Minibinder substitutions against a lamiid disease resistance protein

The starting design is a 94-residue minibinder set against a disease resistance protein from lamiids, possibly just one domain of it. Every structure and every change in binding here comes from computation, not from measurement.

Target: MQGDPMSMLEKLPNLQKLKLGTCSFVWKEMACHATGFPQLRSLSLSSLGNLEKWVIEDGAMPNLSHLEIYECLQLQMIPDGIKFLGSLKKMNIVHMPEEFCARVHVNDDGREGIDFHKVIHVYPLLPSPYDHP

Starting design: SIKELEKELFKYMPPQDKDRRERIKRYLKSDTKKGKEYLKVYLKHLKKEKEDIENGFKNYGSGKSAVQGEKNIGKMIEIIEKLLEEVEEEEEKQ

Predicted complex (target, then binder):
Amino acid sequence: MQGDPMSMLEKLPNLQKLKLGTCSFVWKEMACHATGFPQLRSLSLSSLGNLEKWVIEDGAMPNLSHLEIYECLQLQMIPDGIKFLGSLKKMNIVHMPEEFCARVHVNDDGREGIDFHKVIHVYPLLPSPYDHP
Amino acid sequence: SIKELEKELFKYMPPQDKDRRERIKRYLKSDTKKGKEYLKVYLKHLKKEKEDIENGFKNYGSGKSAVQGEKNIGKMIEIIEKLLEEVEEEEEKQ
């Protein structure tokens, strides 16, 4: 598949559980468009080494309840569109850089969605040992 | 041995996991406590990934490697469990 595979996947009417795994997504940008993934309940982004930017439009994934981001080390920012995910109950942020994890604890100046309290489980990537001089 | 298990693990890891392979290598060489902690989290993630596949998550990738990916996950779980045991035994010798 050449382009962004999300445009096809997000139109699947009965997709409830999606995992984007280590061997699969080679693009630097991912977009979830309004009305996309209408029945998606659970999404996992696992070790997407090239992903740098993720955009979530208002109205995407209206029923998403569980989100996991695991070791996507080039992803620079949690998407602002997280605030649109009104059904989200649990978000796991595992082995992401501390800079990214700090952004999950965003200021509460009224930017809804980032302030959901249900469960945000954050396990930052530990500083790696080094053995260079 | 830890080094033999490390090499075996790397055979089953996806090629694009170069950073993860280097991280594991550095941990086990220089700081086995952090290496053990990292591997425990990675192991938990792999077990969840295997369960997700069995529980009907659609795995998007090449589409043609989902079965091979599941087999590799099983092997990695087995090897990491042995590796954690070896690291624990090495710590007890001190």
């Amino acid at each position: 598949m050449q382009g962004d595979p999300m445009s096809m996947l997000e139109k699947l009417p009965n997709l409830q559980k999606l995992k984007l795994g280590t061997c699969s997504f080679v693009w630097k940008e991912m977009a979830c468009h309004a009305t996309g993934f209408p029945q998606l309940r659970s999404l996992s982004l696992s070790s997407l080494g090239n992903l740098e930017k993720w955009v979530i439009e208002d109205g995407a994934m209206p029923n998403l309840s569980h989100l996991e981001i695991y070791e996507c080390l080039q992803l620079q920012m949690i998407p602002d569109g997280i605030k649109f995910l009104g059904s989200l109950k649990k978000m796991n942020i595992v082995h992401m850089p501390e800079e990214f994890c700090a952004r999950v604890h965003v200021n509460d100046d009224g930017r809804e969605g980032i302030d959901f309290h249900k469960v945000i489980h954050v396990y930052p990537l530990l500083p790696s040992p080094y053995d260079h001089p | 041995s830890i080094k033999e298990l490390e090499k075996e693990l790397f055979k089953y890891m996806p090629p694009q996991d170069k950073d993860r392979r280097e991280r594991i290598k550095r941990y086990l060489k220089s700081d086995t406590k952090k290496g053990k902690e990292y591997l425990k989290v990675y192991l938990k993630h792999l077990k969840k990934e295997k369960e997700d596949i069995e529980n009907g998550f659609k795995n998007y990738g090449s589409g043609k490697s989902a079965v091979q990916g599941e087999k590799n996950i099983g092997k990695m779980i087995e090897i990491i469990e042995k590796l954690l045991e070896e690291v624990e035994e090495e710590e007890e010798k001190q």

The binder's short strand pairs with the target's strand edge through backbone hydrogen bonds from K58 and Y60. The binder's helix 3 lies across the target's sheet, with Y38 against target E71, H95 and L125, and H45 against target S46 and Y70. Helix 2 reaches target E71 and the loop around P129. Each variant alters the working design, meaning the best binder so far, and is compared with it.

1. Q: What is the predicted binding outcome of D17→I/E37→K? A: Greatly impaired binding. Before the change, loop residue D17 grazes target T22, and E37 in helix 3 rests on target L126. The variant has no reliable pose, and these modest contacts do not explain why. Both substitutions are dropped.

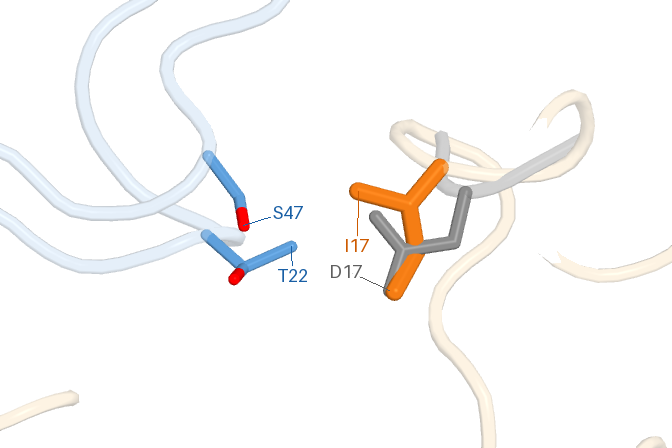
D17→I near target T22 and S47, overlaid on the earlier pose, with the old side chain gray, the new one orange and target residues blue. Dashes in these pictures mark polar contacts in a single prediction; the text goes by what most predictions agree on, which may be fewer bonds.

2. Q: What does S30→Y do to the modelled strength of the complex? A: Nothing notable. In helix 2, serine brushes target P129 and Y130, while tyrosine brushes only P129, so the ring apparently finds little to cover. Binder R26 gains contact with target Y130, but the working design stands.

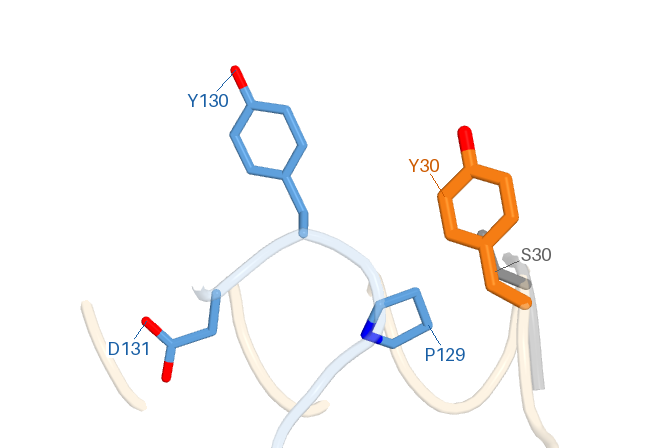
S30→Y beside target P129, Y130 and D131.

3. Q: Is complex formation predicted to be favoured or disfavoured by R26→N/F57→W? A: Favoured. In helix 2, R26 only skims target P129, whereas asparagine rests on target Y130. Just before the strand, tryptophan keeps phenylalanine's contacts with target K17, L18 and S42 and adds K19, plausibly through its broader ring. Binder R23 gains a salt bridge to target E71, while binder K48 and N55 lose polar links. Neither substitution can take sole credit, and both are kept.

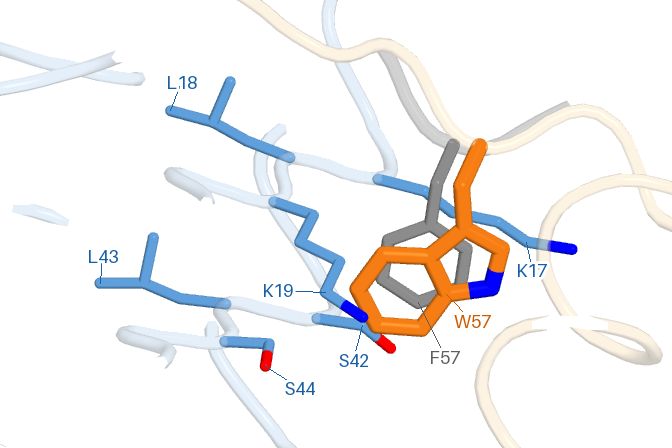
F57→W among target K17, L18, K19 and S42.

4. Q: Does N59→F raise, lower or preserve predicted binding? A: It raises it. Both residues lie against target K19 from the binder's strand, so the gain involves no new partner. Phenylalanine may cover the lysine's hydrocarbon stem better, and it generally suits strands better than asparagine does. F59 joins the working design.

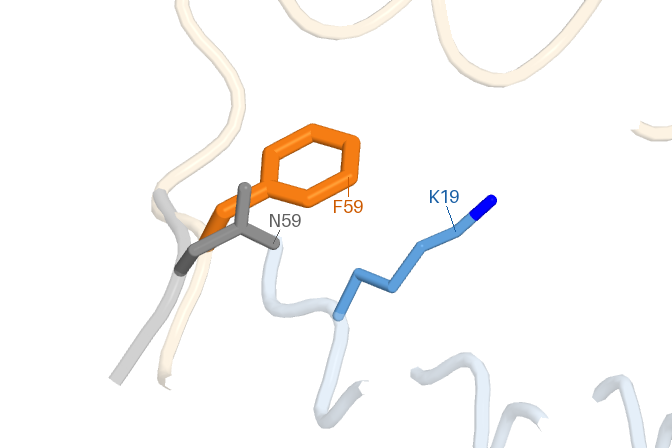
N59→F next to target K19.

5. Q: Does K34→L/Y38→I/D52→N/K58→R reduce the binder's computed affinity? A: Yes, sharply, and no dependable pose remains. In helix 3, K34 ordinarily hydrogen-bonds to target P127's backbone, Y38 hydrogen-bonds to target E71, and D52 forms a salt bridge with target K19. Their replacements cannot reproduce that chemistry, and the strand's K58, against target L15 and L18, changes too. The cause cannot be isolated, and all are discarded.

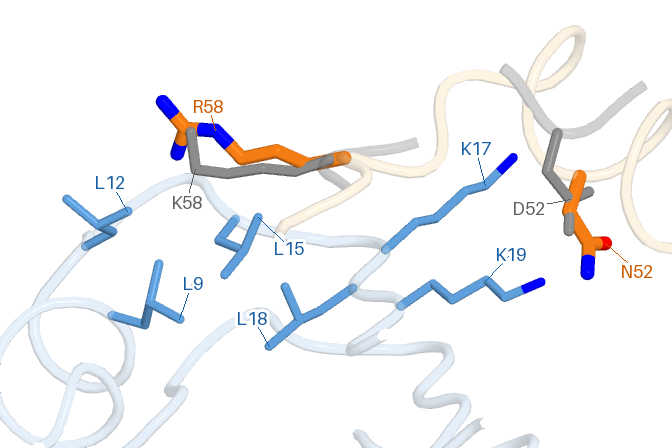
K58→R and D52→N near target L15, K17, L18 and K19.

6. Q: Is Q16→G expected to be affinity-enhancing or affinity-reducing? A: Expected to be neither. The loop glutamine lies on target T22 and C23, which glycine hardly reaches, while binder F59 picks up target G21. The glutamine side chain seems to contribute little, though Q16 stays.

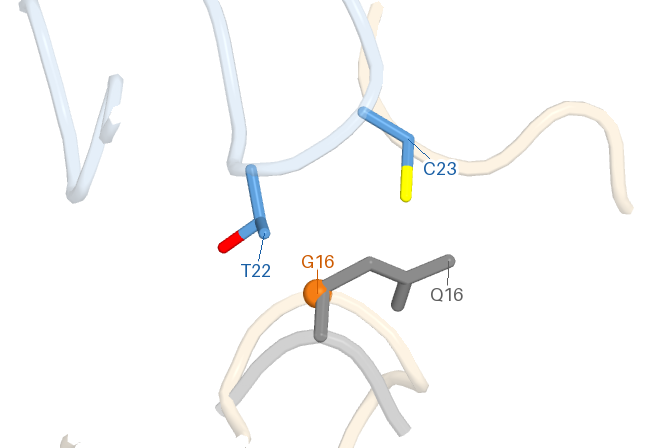
Q16→G beside target T22 and C23.

7. Q: How is the computed binding outcome of R20→K best described? A: Essentially unchanged binding. Lysine preserves this helix 2 arginine's hydrogen bond to target S47 and salt bridge to target E71. Either positive side chain appears to serve, and R20 remains.

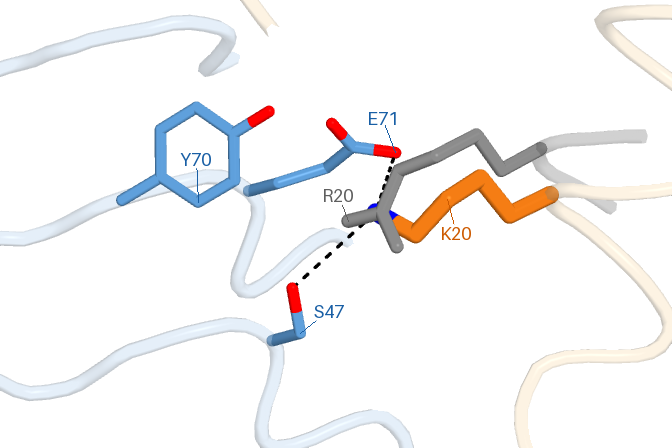
R20→K near target S47, Y70 and E71.

8. Q: What is R20→N/Y38→Q/E49→Y/K58→L predicted to do to the strength of the complex? A: Weaken it severely. The substitutions remove the charges that pair R20 with target E71 and helix 3's E49 with target K19, along with the Y38 ring that covers target H95 and L125. With no trustworthy pose, their shares and that of L58 are unknown. The variant is set aside.

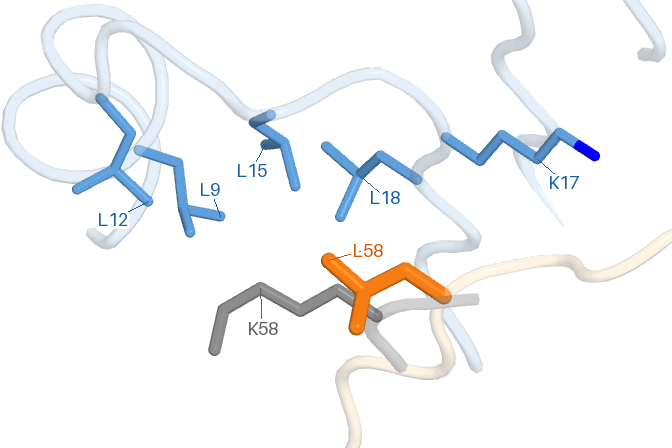
K58→L near target L9, L15, K17 and L18.

9. Q: Does Y60→V favour or disfavour complex formation in the model? A: It favours it. Valine retains the strand's backbone hydrogen bonds to target K19 and G21 and its contact with target L9. It gives up a backbone hydrogen bond to target S24 but now touches target L20. A compact, strand-favouring side chain probably fits better among these leucines. V60 is carried forward.

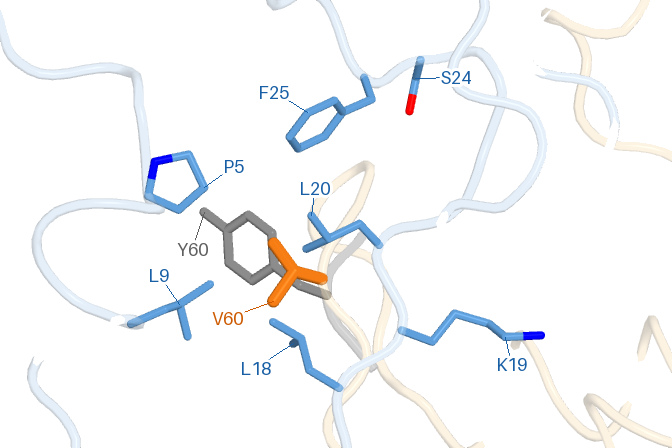
Y60→V among target L9, L18, L20 and S24.

10. Q: Is K58→L predicted to raise, lower or preserve binding? A: Preserve it. Like lysine, leucine sits on target L15 and L18 and pairs through its backbone with target K17 and K19, suggesting that the charge is dispensable. Binder F59 and S62 add contacts with target G21 and C23, respectively, to no clear benefit. K58 is retained.

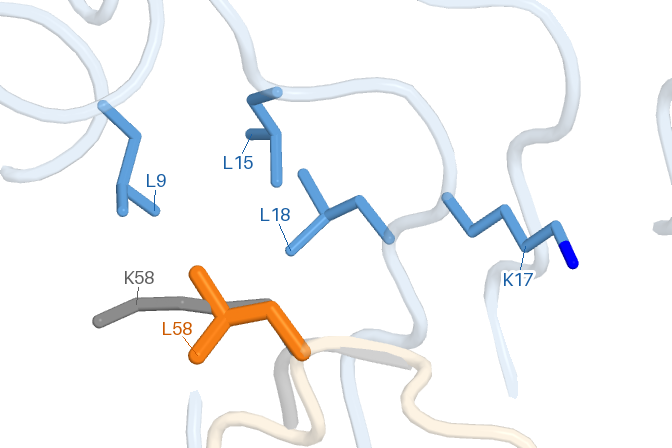
K58→L against target L15 and L18.

11. Q: Does N26→F/Y38→F/K58→N/F59→T reduce modelled affinity? A: Yes, drastically, leaving no credible pose. F38 lacks the hydroxyl that bonds to target E71, N58 and T59 offer less hydrocarbon to target L15, L18 and K19, and F26 puts bulk beside target Y130. Any of these could contribute, and none is kept.

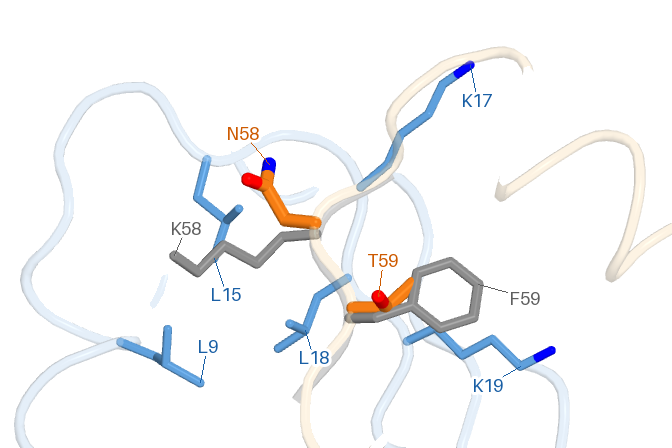
K58→N and F59→T near target L15, L18 and K19.

12. Q: Is H45→R/F59→M expected to enhance or reduce affinity? A: Expected to reduce it. Arginine still touches target Y70 and gains a salt bridge to target E68, but it forfeits histidine's hydrogen bond to target S46 and brings positive charge close to target K19. Methionine stays on K19, while binder E49 loses its packing there and binder R23 its salt bridge to target D131. Repulsion is a plausible cause, although the lost ring may also matter. Both are rejected.

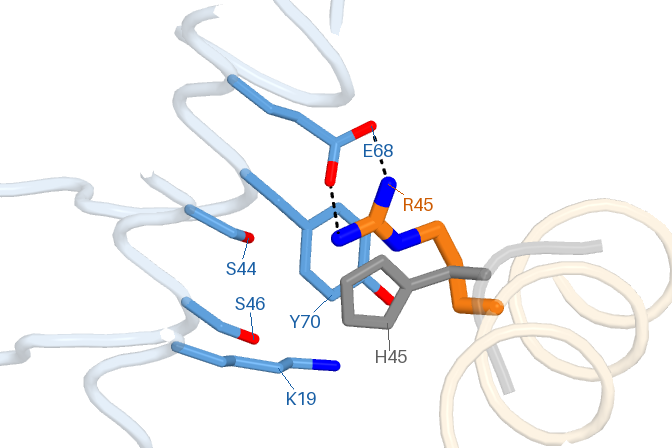
H45→R among target K19, S46, E68 and Y70.

13. Q: What binding outcome is predicted for R20→N/V41→H/N55→Q/V60→K? A: Heavily impaired binding, with no convincing pose. K60 would put a charge where valine meets target L9 and L20, which is probably costly. However, R20's salt bridge also goes, and helix 3 changes where V41 meets target H95 and N55 skims target K17. The working design is unaltered.

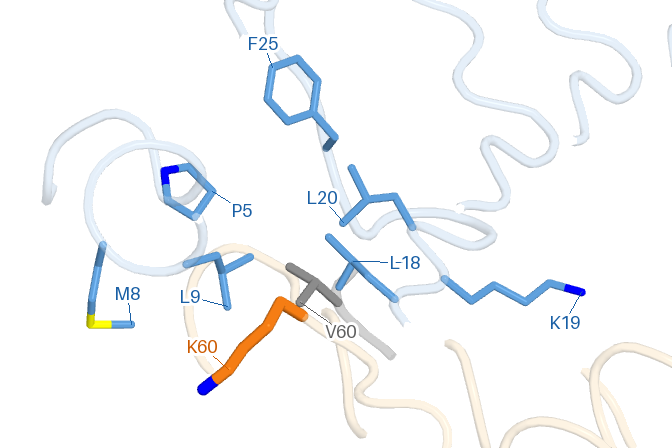
V60→K near target L9, L18 and L20.

14. Q: What does D17→E/R20→I/K58→L/S62→T do to the computed strength of the complex? A: Nothing notable. Isoleucine touches target E71 but lacks arginine's salt bridge and hydrogen bond. E17 newly reaches target T22, L58 matches lysine's contacts, and loop position 62 still has no steady partner. New backbone hydrogen bonds to target K17 and T22 may compensate, or R20's polar links may simply be dispensable. Nothing is adopted.

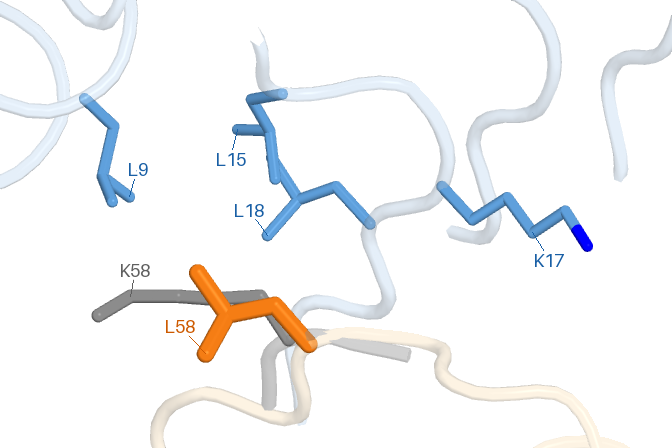
K58→L beside target L15, K17 and L18.

15. Q: Is modelled complex formation favoured or disfavoured by S30→Y/D52→Q/K58→L/V67→A? A: Favoured. Tyrosine now lies on target P129 and P133, and aromatic rings often pair well with prolines. Glutamine hydrogen-bonds to target K19, which the shorter aspartate only grazes in the working design. L58 keeps lysine's contacts, and position 67 in helix 4 has no steady ones. Binder K48 regains its salt bridge to target E68, while R23 loses its own to target D131. Y30 and L58 were each neutral alone, so the gain may lie in the other two or in the combination. All four are carried forward.

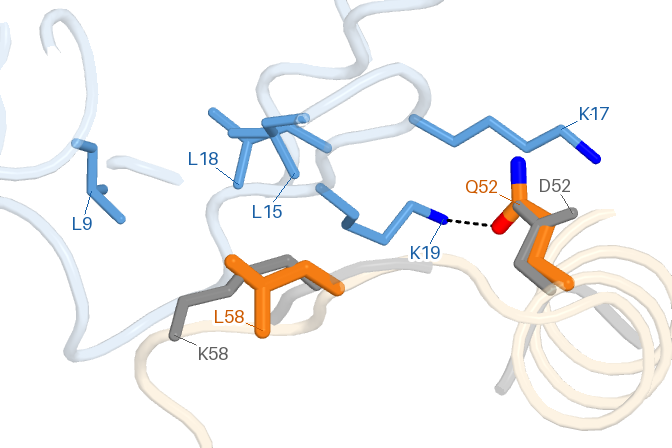
K58→L and D52→Q near target L15, L18 and K19.

16. Q: Does N55→D raise, lower or preserve computed binding? A: It preserves it. This helix 3 position hydrogen-bonds to target K17 through its backbone, which aspartate does equally well. The added charge forms no salt bridge, and N55 stays.

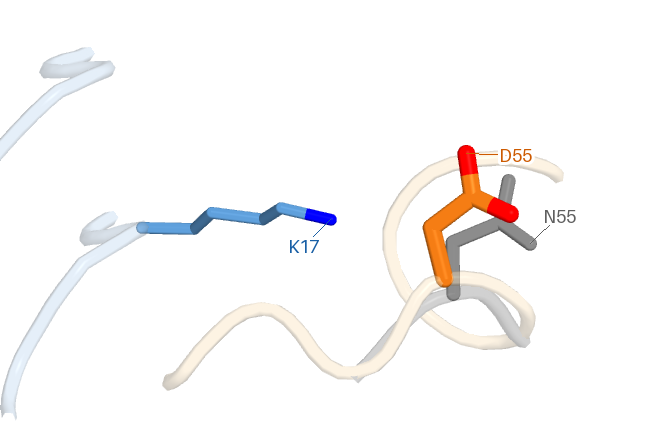
N55→D next to target K17.

17. Q: Does Y38→E/L58→W reduce predicted affinity? A: Yes, greatly. Glutamate holds none of tyrosine's contacts with target E71, H95 and L125, and may be repelled by E71. Binder R20 and Y27 also lose hydrogen bonds. Tryptophan keeps the strand pairing and adds target L9, so position 38 is the likelier cause, though it is not tested alone. Neither is kept.

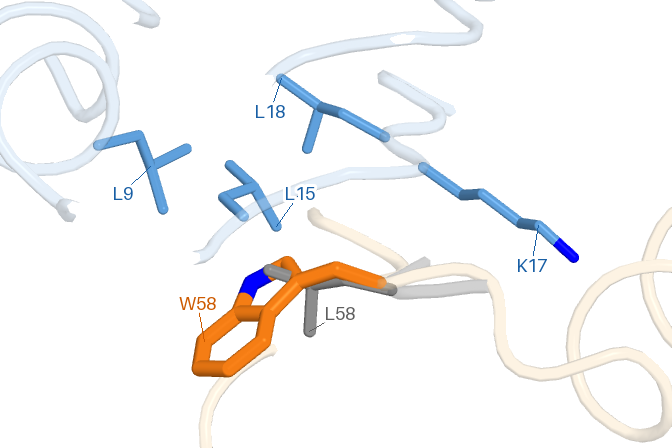
L58→W among target L9, L15, K17 and L18.

18. Q: Is Y27→F/K29→S/E37→K/E49→L expected to be affinity-enhancing or affinity-reducing? A: Expected to be reducing. Phenylalanine still covers target S128 and P129 but lacks the hydroxyl that bonds to target L126's backbone. Leucine touches target K19 without glutamate's salt bridge, and binder H45 loses its bond to target S46. K37 rests on target L126, and position 29 makes no steady contact either way. The lost polar links probably explain the decline, and the variant is dropped.

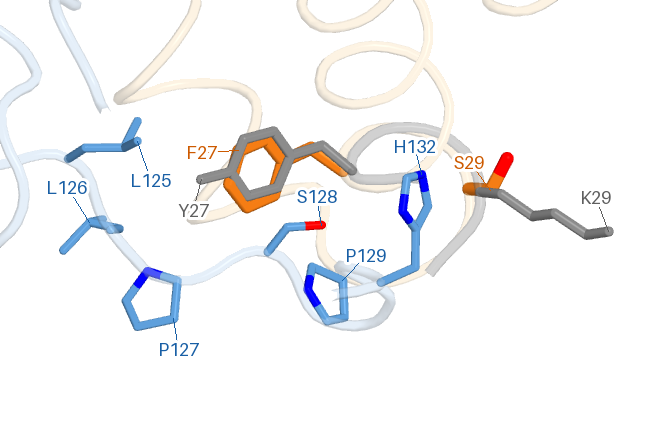
Y27→F and K29→S near target L126, P127, S128 and P129.

19. Q: What is the modelled binding outcome of R20→K in the current working design? A: Effectively unchanged binding. Lysine keeps the salt bridge to target E71 but this time misses target S47, suggesting that this hydrogen bond matters little. R20 is retained.

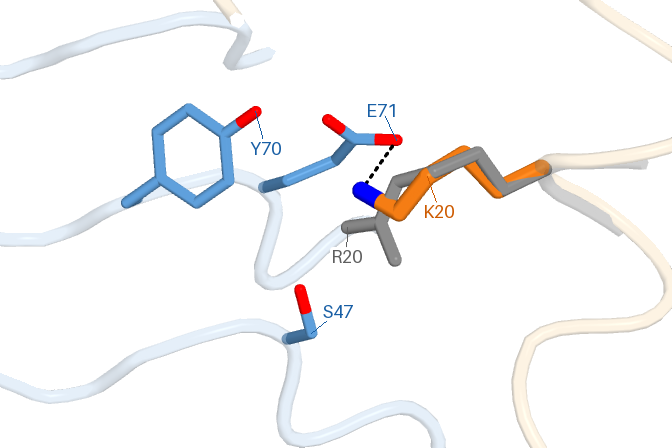
R20→K beside target S47, Y70 and E71.

The best design overall is variant 15, which carries R26→N/S30→Y/D52→Q/F57→W/K58→L/N59→F/Y60→V/V67→A. It is predicted to bind far better than the starting design, with a confidently modelled interface.

Final design: SIKELEKELFKYMPPQDKDRRERIKNYLKYDTKKGKEYLKVYLKHLKKEKEQIENGWLFVGSGKSAAQGEKNIGKMIEIIEKLLEEVEEEEEKQ

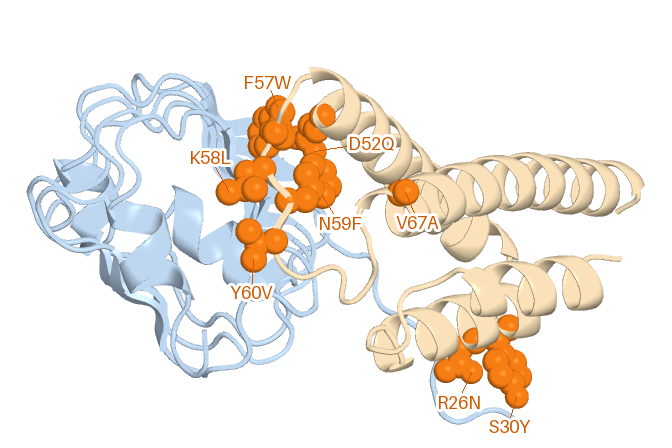
The whole final complex, with the target pale blue, the binder pale orange and side chains that differ from the start as orange spheres.

Against this target, the predictions favour a binder strand paired with target K17 to G21. The clearest gains come from phenylalanine at binder position 59, over target K19, and compact valine at 60, against target L20. Position 58 accepts lysine or leucine. Tryptophan at 57, asparagine at 26, tyrosine at 30 and glutamine at 52 all suit the surface, but improve predicted binding only in combinations.

On the binder's helices, the predictions favour keeping Y38, with its ring on target H95 and L125 and its hydroxyl on target E71. Every variant replacing it fares far worse, though each also changes other positions. Y27, H45 and E49 appear worth keeping for their polar links, while positions 16, 20 and 55 show some latitude. On the evidence of combined substitutions, the things to avoid are positive charge at 45 near target K19, negative charge at 38 near target E71, and lysine at 60 among the target's leucines.